An isoleucine on a helix, a few residues ahead of a proline-containing loop, marks this site on Bardet-Biedl syndrome 4 (BBS4). The binder is a 121-residue nanobody. All structures and effects described here are computed expectations, and real binding may differ.

Target sequence: YIRKDYETCKAIIKEQLHETQGMCEYAVYVQALIMRLEGKIQHSLELFQSCAILNPQSSDNLKQVARSLFLLGKHKAAIEVYNEAARLNQKDWEISHNLGVCYIYTKDFRSVSAASAQ

Starting nanobody: EVQLVESGGGLVQPGGSLRLSCAASGSIFSVFPMAWYRQAPGKGRELVAGIYMGGSTNYADSVKGRFTISRDNAKNTLYLQMNSLRPEDTAVYYCAFVIETYGGRLSAAYWGQGTLVTVSS

Numbering runs sequentially along each chain rather than by an antibody scheme. Mutations always belong to the binder, and each variant is compared with the template, the best design so far.

At the start, CDR1 lies against the target's I53, that distinctive isoleucine, and also reaches Q49, A52, P56, E80, V81 and E84. CDR2 meets target Q49 and L69, while CDR3 contacts Q42, E46, Q49, S50 and K74.

## Variant 1: F32Y and G54N

The pair F32Y and G54N is worth a look, because it is predicted to leave binding about the same. In CDR1, tyrosine packs against target Q49, A52 and I53 just as phenylalanine does, although the binder adopts a different pose. In CDR2, G54 only grazes target E80, and asparagine finds no steady partner. The template stays.

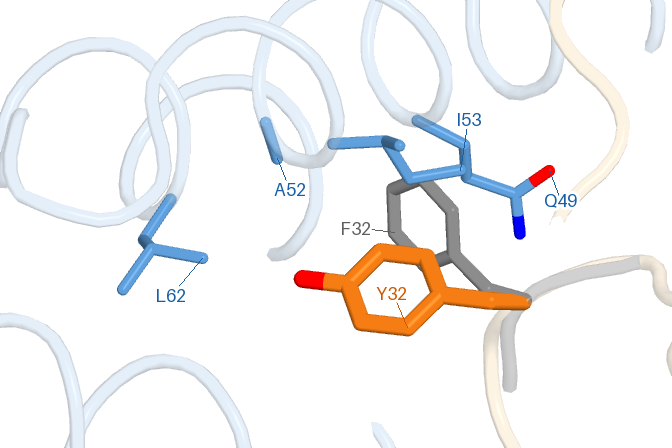
F32Y near target Q49, A52, I53 and L62, with the old side chain gray, the new one orange and target residues blue. The close-ups each come from a single predicted structure, whose polar contacts are dashed; a bond that most other predictions lack is treated as absent in the text.

## Variant 2: S27I and I99L

As far as predicted binding goes, S27I with I99L is neutral. Isoleucine in CDR1 replaces a hydrogen bond to the target's P56 backbone with packing on that proline. Leucine in CDR3 meets target S50 and L54 instead of E46, Q49 and S50. The pose shifts, moving binder I28 from target I53 and P56 to E84. Gains and losses may cancel, and neither mutation is kept.

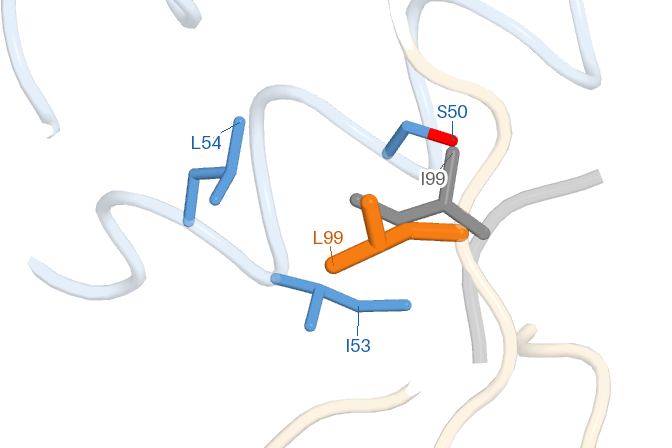
I99L beside target S50, I53 and L54.

## Variant 3: F32G and A109M

Binding under F32G and A109M is predicted to be impaired. No reliable pose emerges, so the new contacts are unknown. Glycine removes the ring that covers target Q49, A52 and I53, while methionine adds bulk where CDR3's A109 only brushes I53. Either could be responsible, and both are dropped.

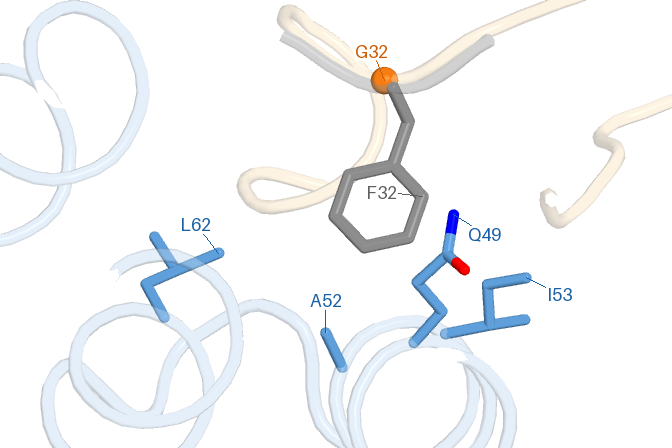
F32G placed on the template's pose, near target Q49, A52, I53 and L62.

## Variant 4: V98T

V98T merits a look, because it is expected to make little difference to binding. This CDR3 valine skims target Q49, and the similarly shaped threonine skims I53. With so little contact, the added hydroxyl probably has little to gain or disturb. The template is unchanged.

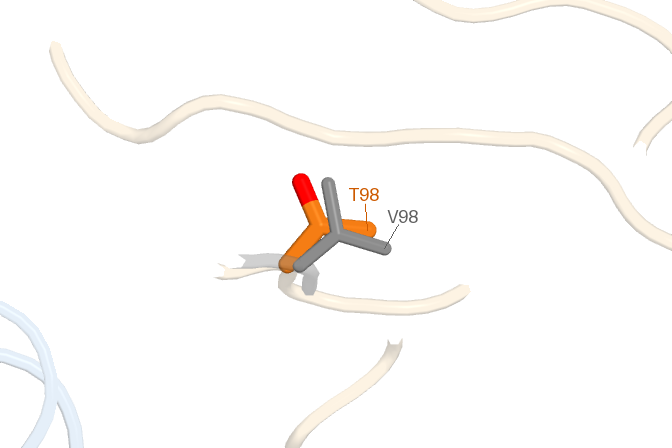
V98T, with no target residue close enough to be drawn.

## Variant 5: F32H and A109L

For modelled binding, F32H with A109L is detrimental. The prediction settles on no dependable pose. Histidine is smaller and more polar than phenylalanine and may cover target A52 and I53 poorly, but leucine could also crowd the space beside I53. The two effects cannot be separated, and neither mutation is retained.

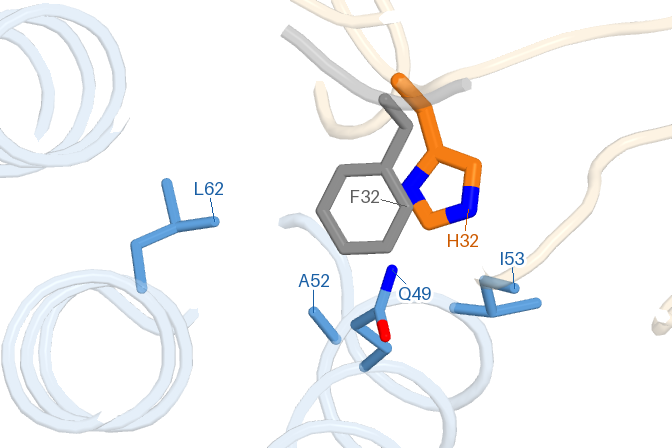
F32H placed on the template's pose, near target Q49, A52, I53 and L62.

## Variant 6: I99P

Predicted binding under I99P is impaired. The original isoleucine rests on target E46, Q49 and S50, whereas the proline variant has no trustworthy pose. Proline shortens the side chain's reach, removes a backbone NH and restricts the backbone, any of which could unsettle CDR3. Isoleucine remains.

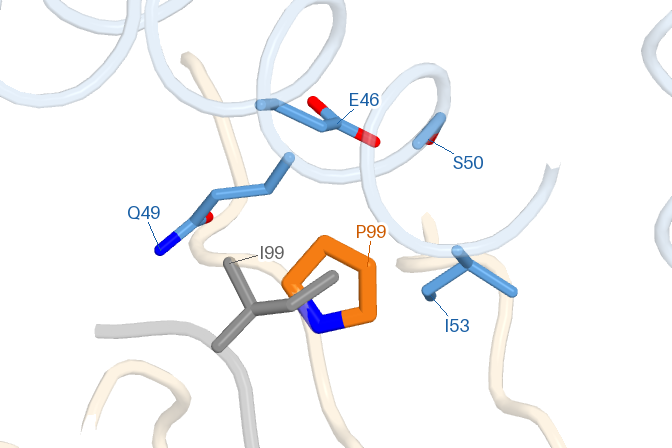
I99P near target E46, Q49, S50 and I53.

## Variant 7: V31A

V31A is worth a look, because it is predicted to improve binding greatly. Valine at this CDR1 position packs on target E80, V81 and E84. Alanine keeps only V81 of these, but its backbone now forms a hydrogen bond to target Q49. The smaller side chain plausibly lets the loop settle closer, outweighing the contacts lost between binder I99 and target Q49, and binder T101 and target E46. This variant becomes the template.

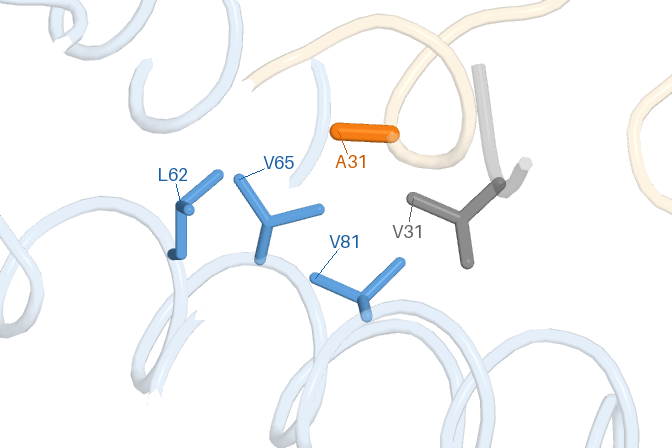
V31A near target L62, V65 and V81.

## Variant 8: S56T and E100Q

As far as computed binding goes, S56T with E100Q is detrimental. Neither serine nor threonine at CDR2 position 56 holds a target contact, and CDR3 position 100 keeps its backbone hydrogen bond to target Q42. These contacts do not explain the decline. Lost charge is a possibility, since E100 pairs with target K74 in the starting design, but that salt bridge is not seen in this template. Both mutations are discarded.

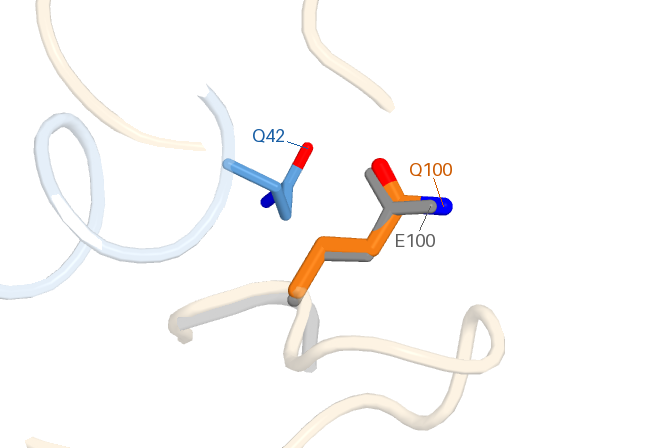
E100Q beside target Q42.

## Variant 9: G26H and S27H

Binding under G26H and S27H is expected to be impaired. G26 hardly reaches target E84, whereas H26 packs on P56 and hydrogen-bonds to Q57. H27 preserves serine's bond to the target's P56 backbone and adds packing on E84 and L88. However, binder I28 loses target A52, so the new contacts may come at the expense of CDR1's fit. The template stands.

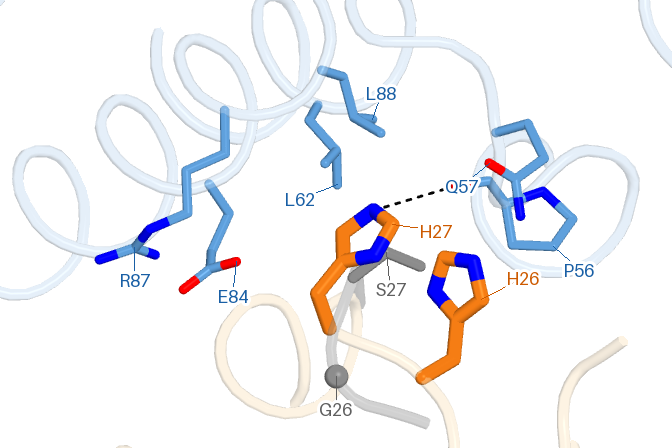
G26H and S27H among target P56, Q57, E84, R87 and L88.

## Variant 10: S30V

S30V deserves a look, because it improves predicted binding. Serine in CDR1 makes only glancing contact with target E80, V81 and E84, while valine packs on E80 and V81. Its methyl groups likely suit the target's valine and the carbon stem of the glutamate better than a hydroxyl does. S30V joins V31A in the template.

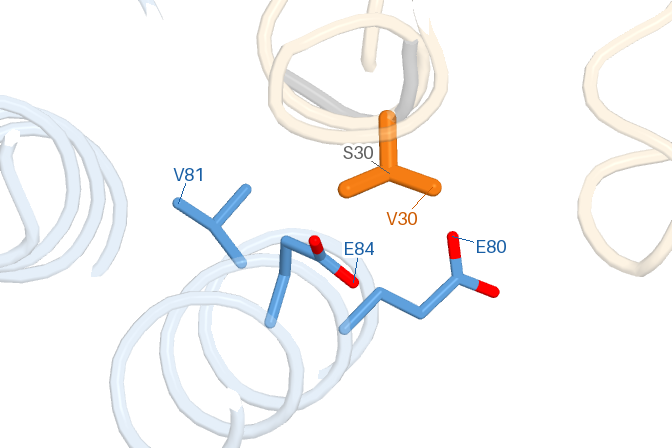
S30V beside target E80, V81 and E84.

## Variant 11: M53L and I99L

For predicted binding, M53L with I99L is beneficial. In CDR2, leucine retains methionine's packing on target L69 but gives up A77. In CDR3, leucine keeps target E46 and adds Q49. Both positions stay hydrophobic, suggesting a better match of shape, though neither mutation is tested alone. Both are carried forward.

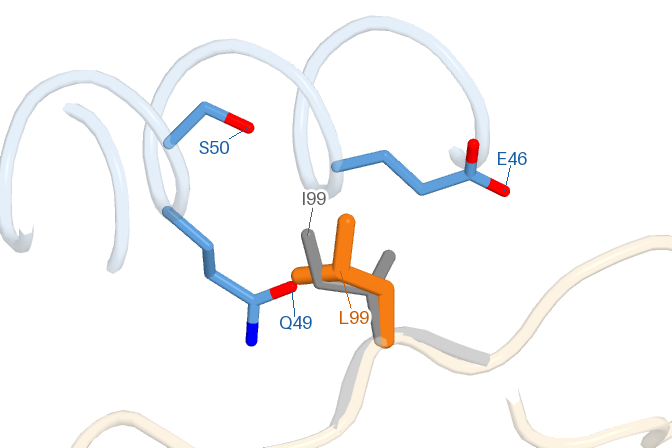
I99L beside target E46, Q49 and S50.

## Variant 12: Y110H

Modelled binding under Y110H is preserved. The CDR3 tyrosine packs on target I53, which the smaller histidine only brushes, and binder L99 loses target E46. These contacts appear dispensable here, but with no gain the template keeps tyrosine.

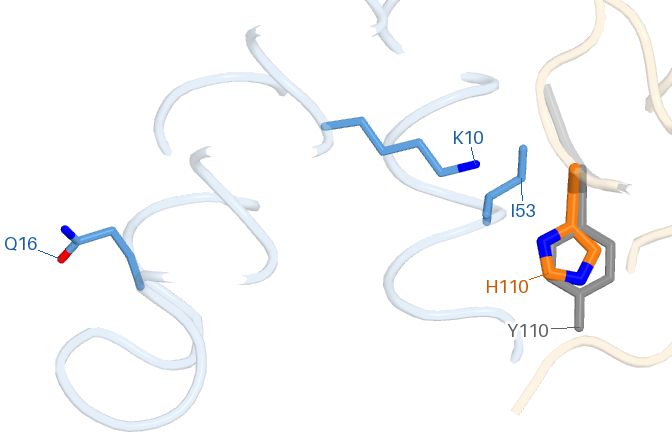
Y110H near target K10, Q16 and I53.

## Variant 13: G26Y

G26Y is worth a look, because it is not expected to move binding appreciably. Glycine has no stable target contact, while tyrosine lies on P56 and Q57. Binder S27 trades its hydrogen bond to the target's P56 backbone for one to E84, I28 gains target L62, and V30 loses target E80. The exchange seems roughly even, and glycine stays.

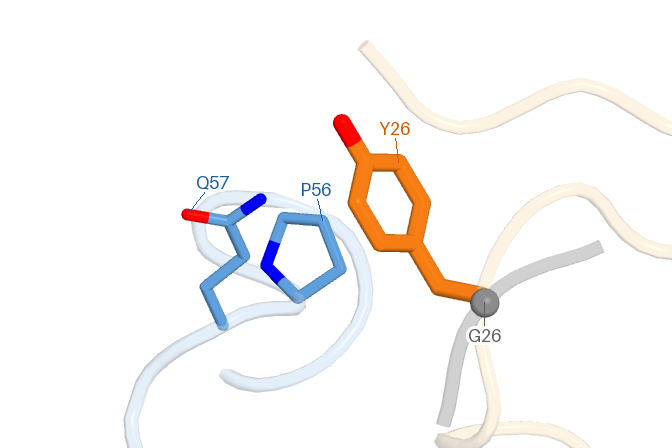
G26Y beside target P56 and Q57.

## Variant 14: F32S

As far as predicted binding goes, F32S is severely detrimental. In place of a ring spanning target Q49, A52 and I53, serine offers only a faint touch on I53. Although binder S27 gains packing on target E84, binder V2, L99 and E100 lose their contacts with target I53, E46 and Q42, respectively. This single mutation suggests that the ring steadies the wider interface. F32 is retained.

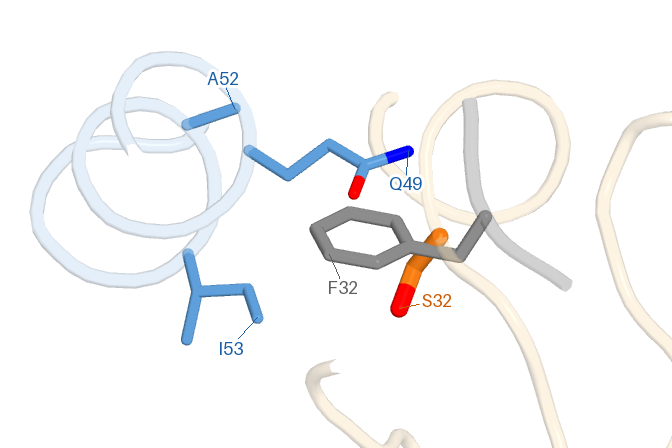
F32S facing target Q49, A52 and I53.

## Variant 15: V98A

Binding under V98A is predicted to be preserved. Neither valine nor alanine makes a lasting target contact. Together with V98T, this suggests that position 98 contributes little to recognition. The template does not change.

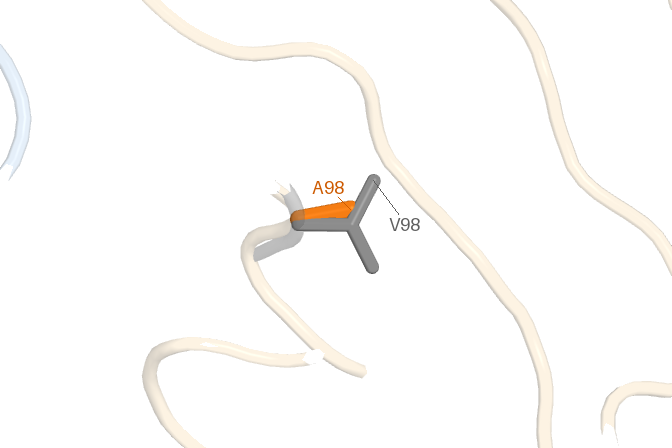
V98A, with no target residue near enough to show.

## Variant 16: F32N

F32N merits a look, because it sharply impairs modelled binding. Asparagine still reaches target Q49 and I53 but misses A52. Binder E100 also loses its backbone hydrogen bond to target Q42, and Y110 leaves target I53. A small polar amide evidently cannot stand in for a broad nonpolar ring, even when it touches some of the same residues. Phenylalanine stays.

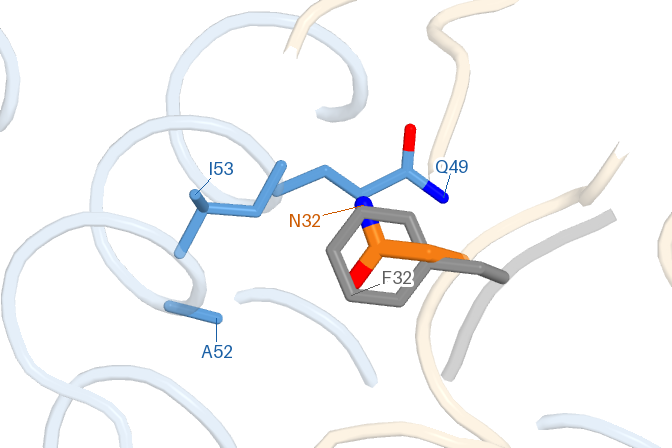
F32N facing target Q49, A52 and I53.

## Variant 17: S27M and L53V

For computed binding, S27M with L53V is strongly detrimental. Methionine gives up the hydrogen bond to the target's P56 backbone and only skims I53 and P56, while valine still packs on target L69. The pose shifts: binder V2 loses target I53 and P56, I28 loses A52 and gains E84, and L99 gains S50 and I53. The lost bond alone is an unlikely explanation, since variants 2 and 13 tolerate its absence. Neither mutation can be singled out, and both are dropped.

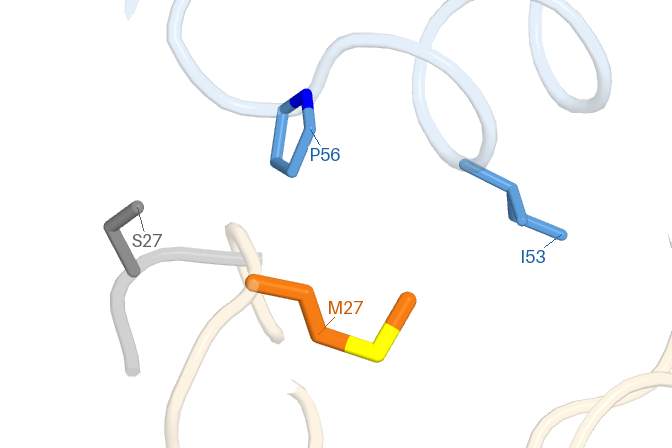
S27M near target I53 and P56.

## The resulting design

The best design is variant 11, which carries S30V, V31A, M53L and I99L. It is predicted to bind far better than the starting nanobody, with a confidently modelled interface.

Final sequence: EVQLVESGGGLVQPGGSLRLSCAASGSIFVAFPMAWYRQAPGKGRELVAGIYLGGSTNYADSVKGRFTISRDNAKNTLYLQMNSLRPEDTAVYYCAFVLETYGGRLSAAYWGQGTLVTVSS

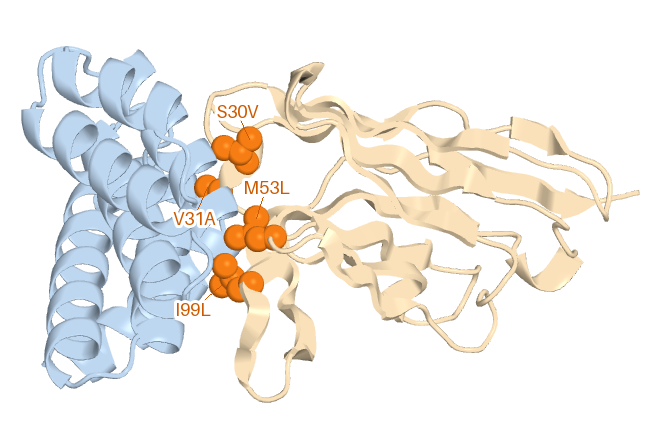
The final complex, with the target pale blue, the binder pale orange and side chains that differ from the start as orange spheres.

## What this target wants

The predictions favor a binder whose CDR1 covers the target's Q49, A52 and I53 with a large aromatic ring at position 32. Phenylalanine serves, and tyrosine is tolerated in one paired variant with a different pose. They favor a small alanine at 31, whose backbone bonds to target Q49, and a nonpolar valine at 30 against target E80, V81 and E84. Binder V2, S27 and I28 complete this side around target P56.

Leucines at binder positions 53 and 99 are favored as a pair, meeting target L69 and the E46 and Q49 patch, respectively. Binder E100 is best left in place, since in the final model it bonds to target Q42 and forms a salt bridge with K74. Positions 98 and 110 tolerate the substitutions tried.

The predictions argue against small polar residues at 32 and proline at 99. Added bulk at 26 and 27 brings no predicted benefit in any variant tried, even when it creates new contacts.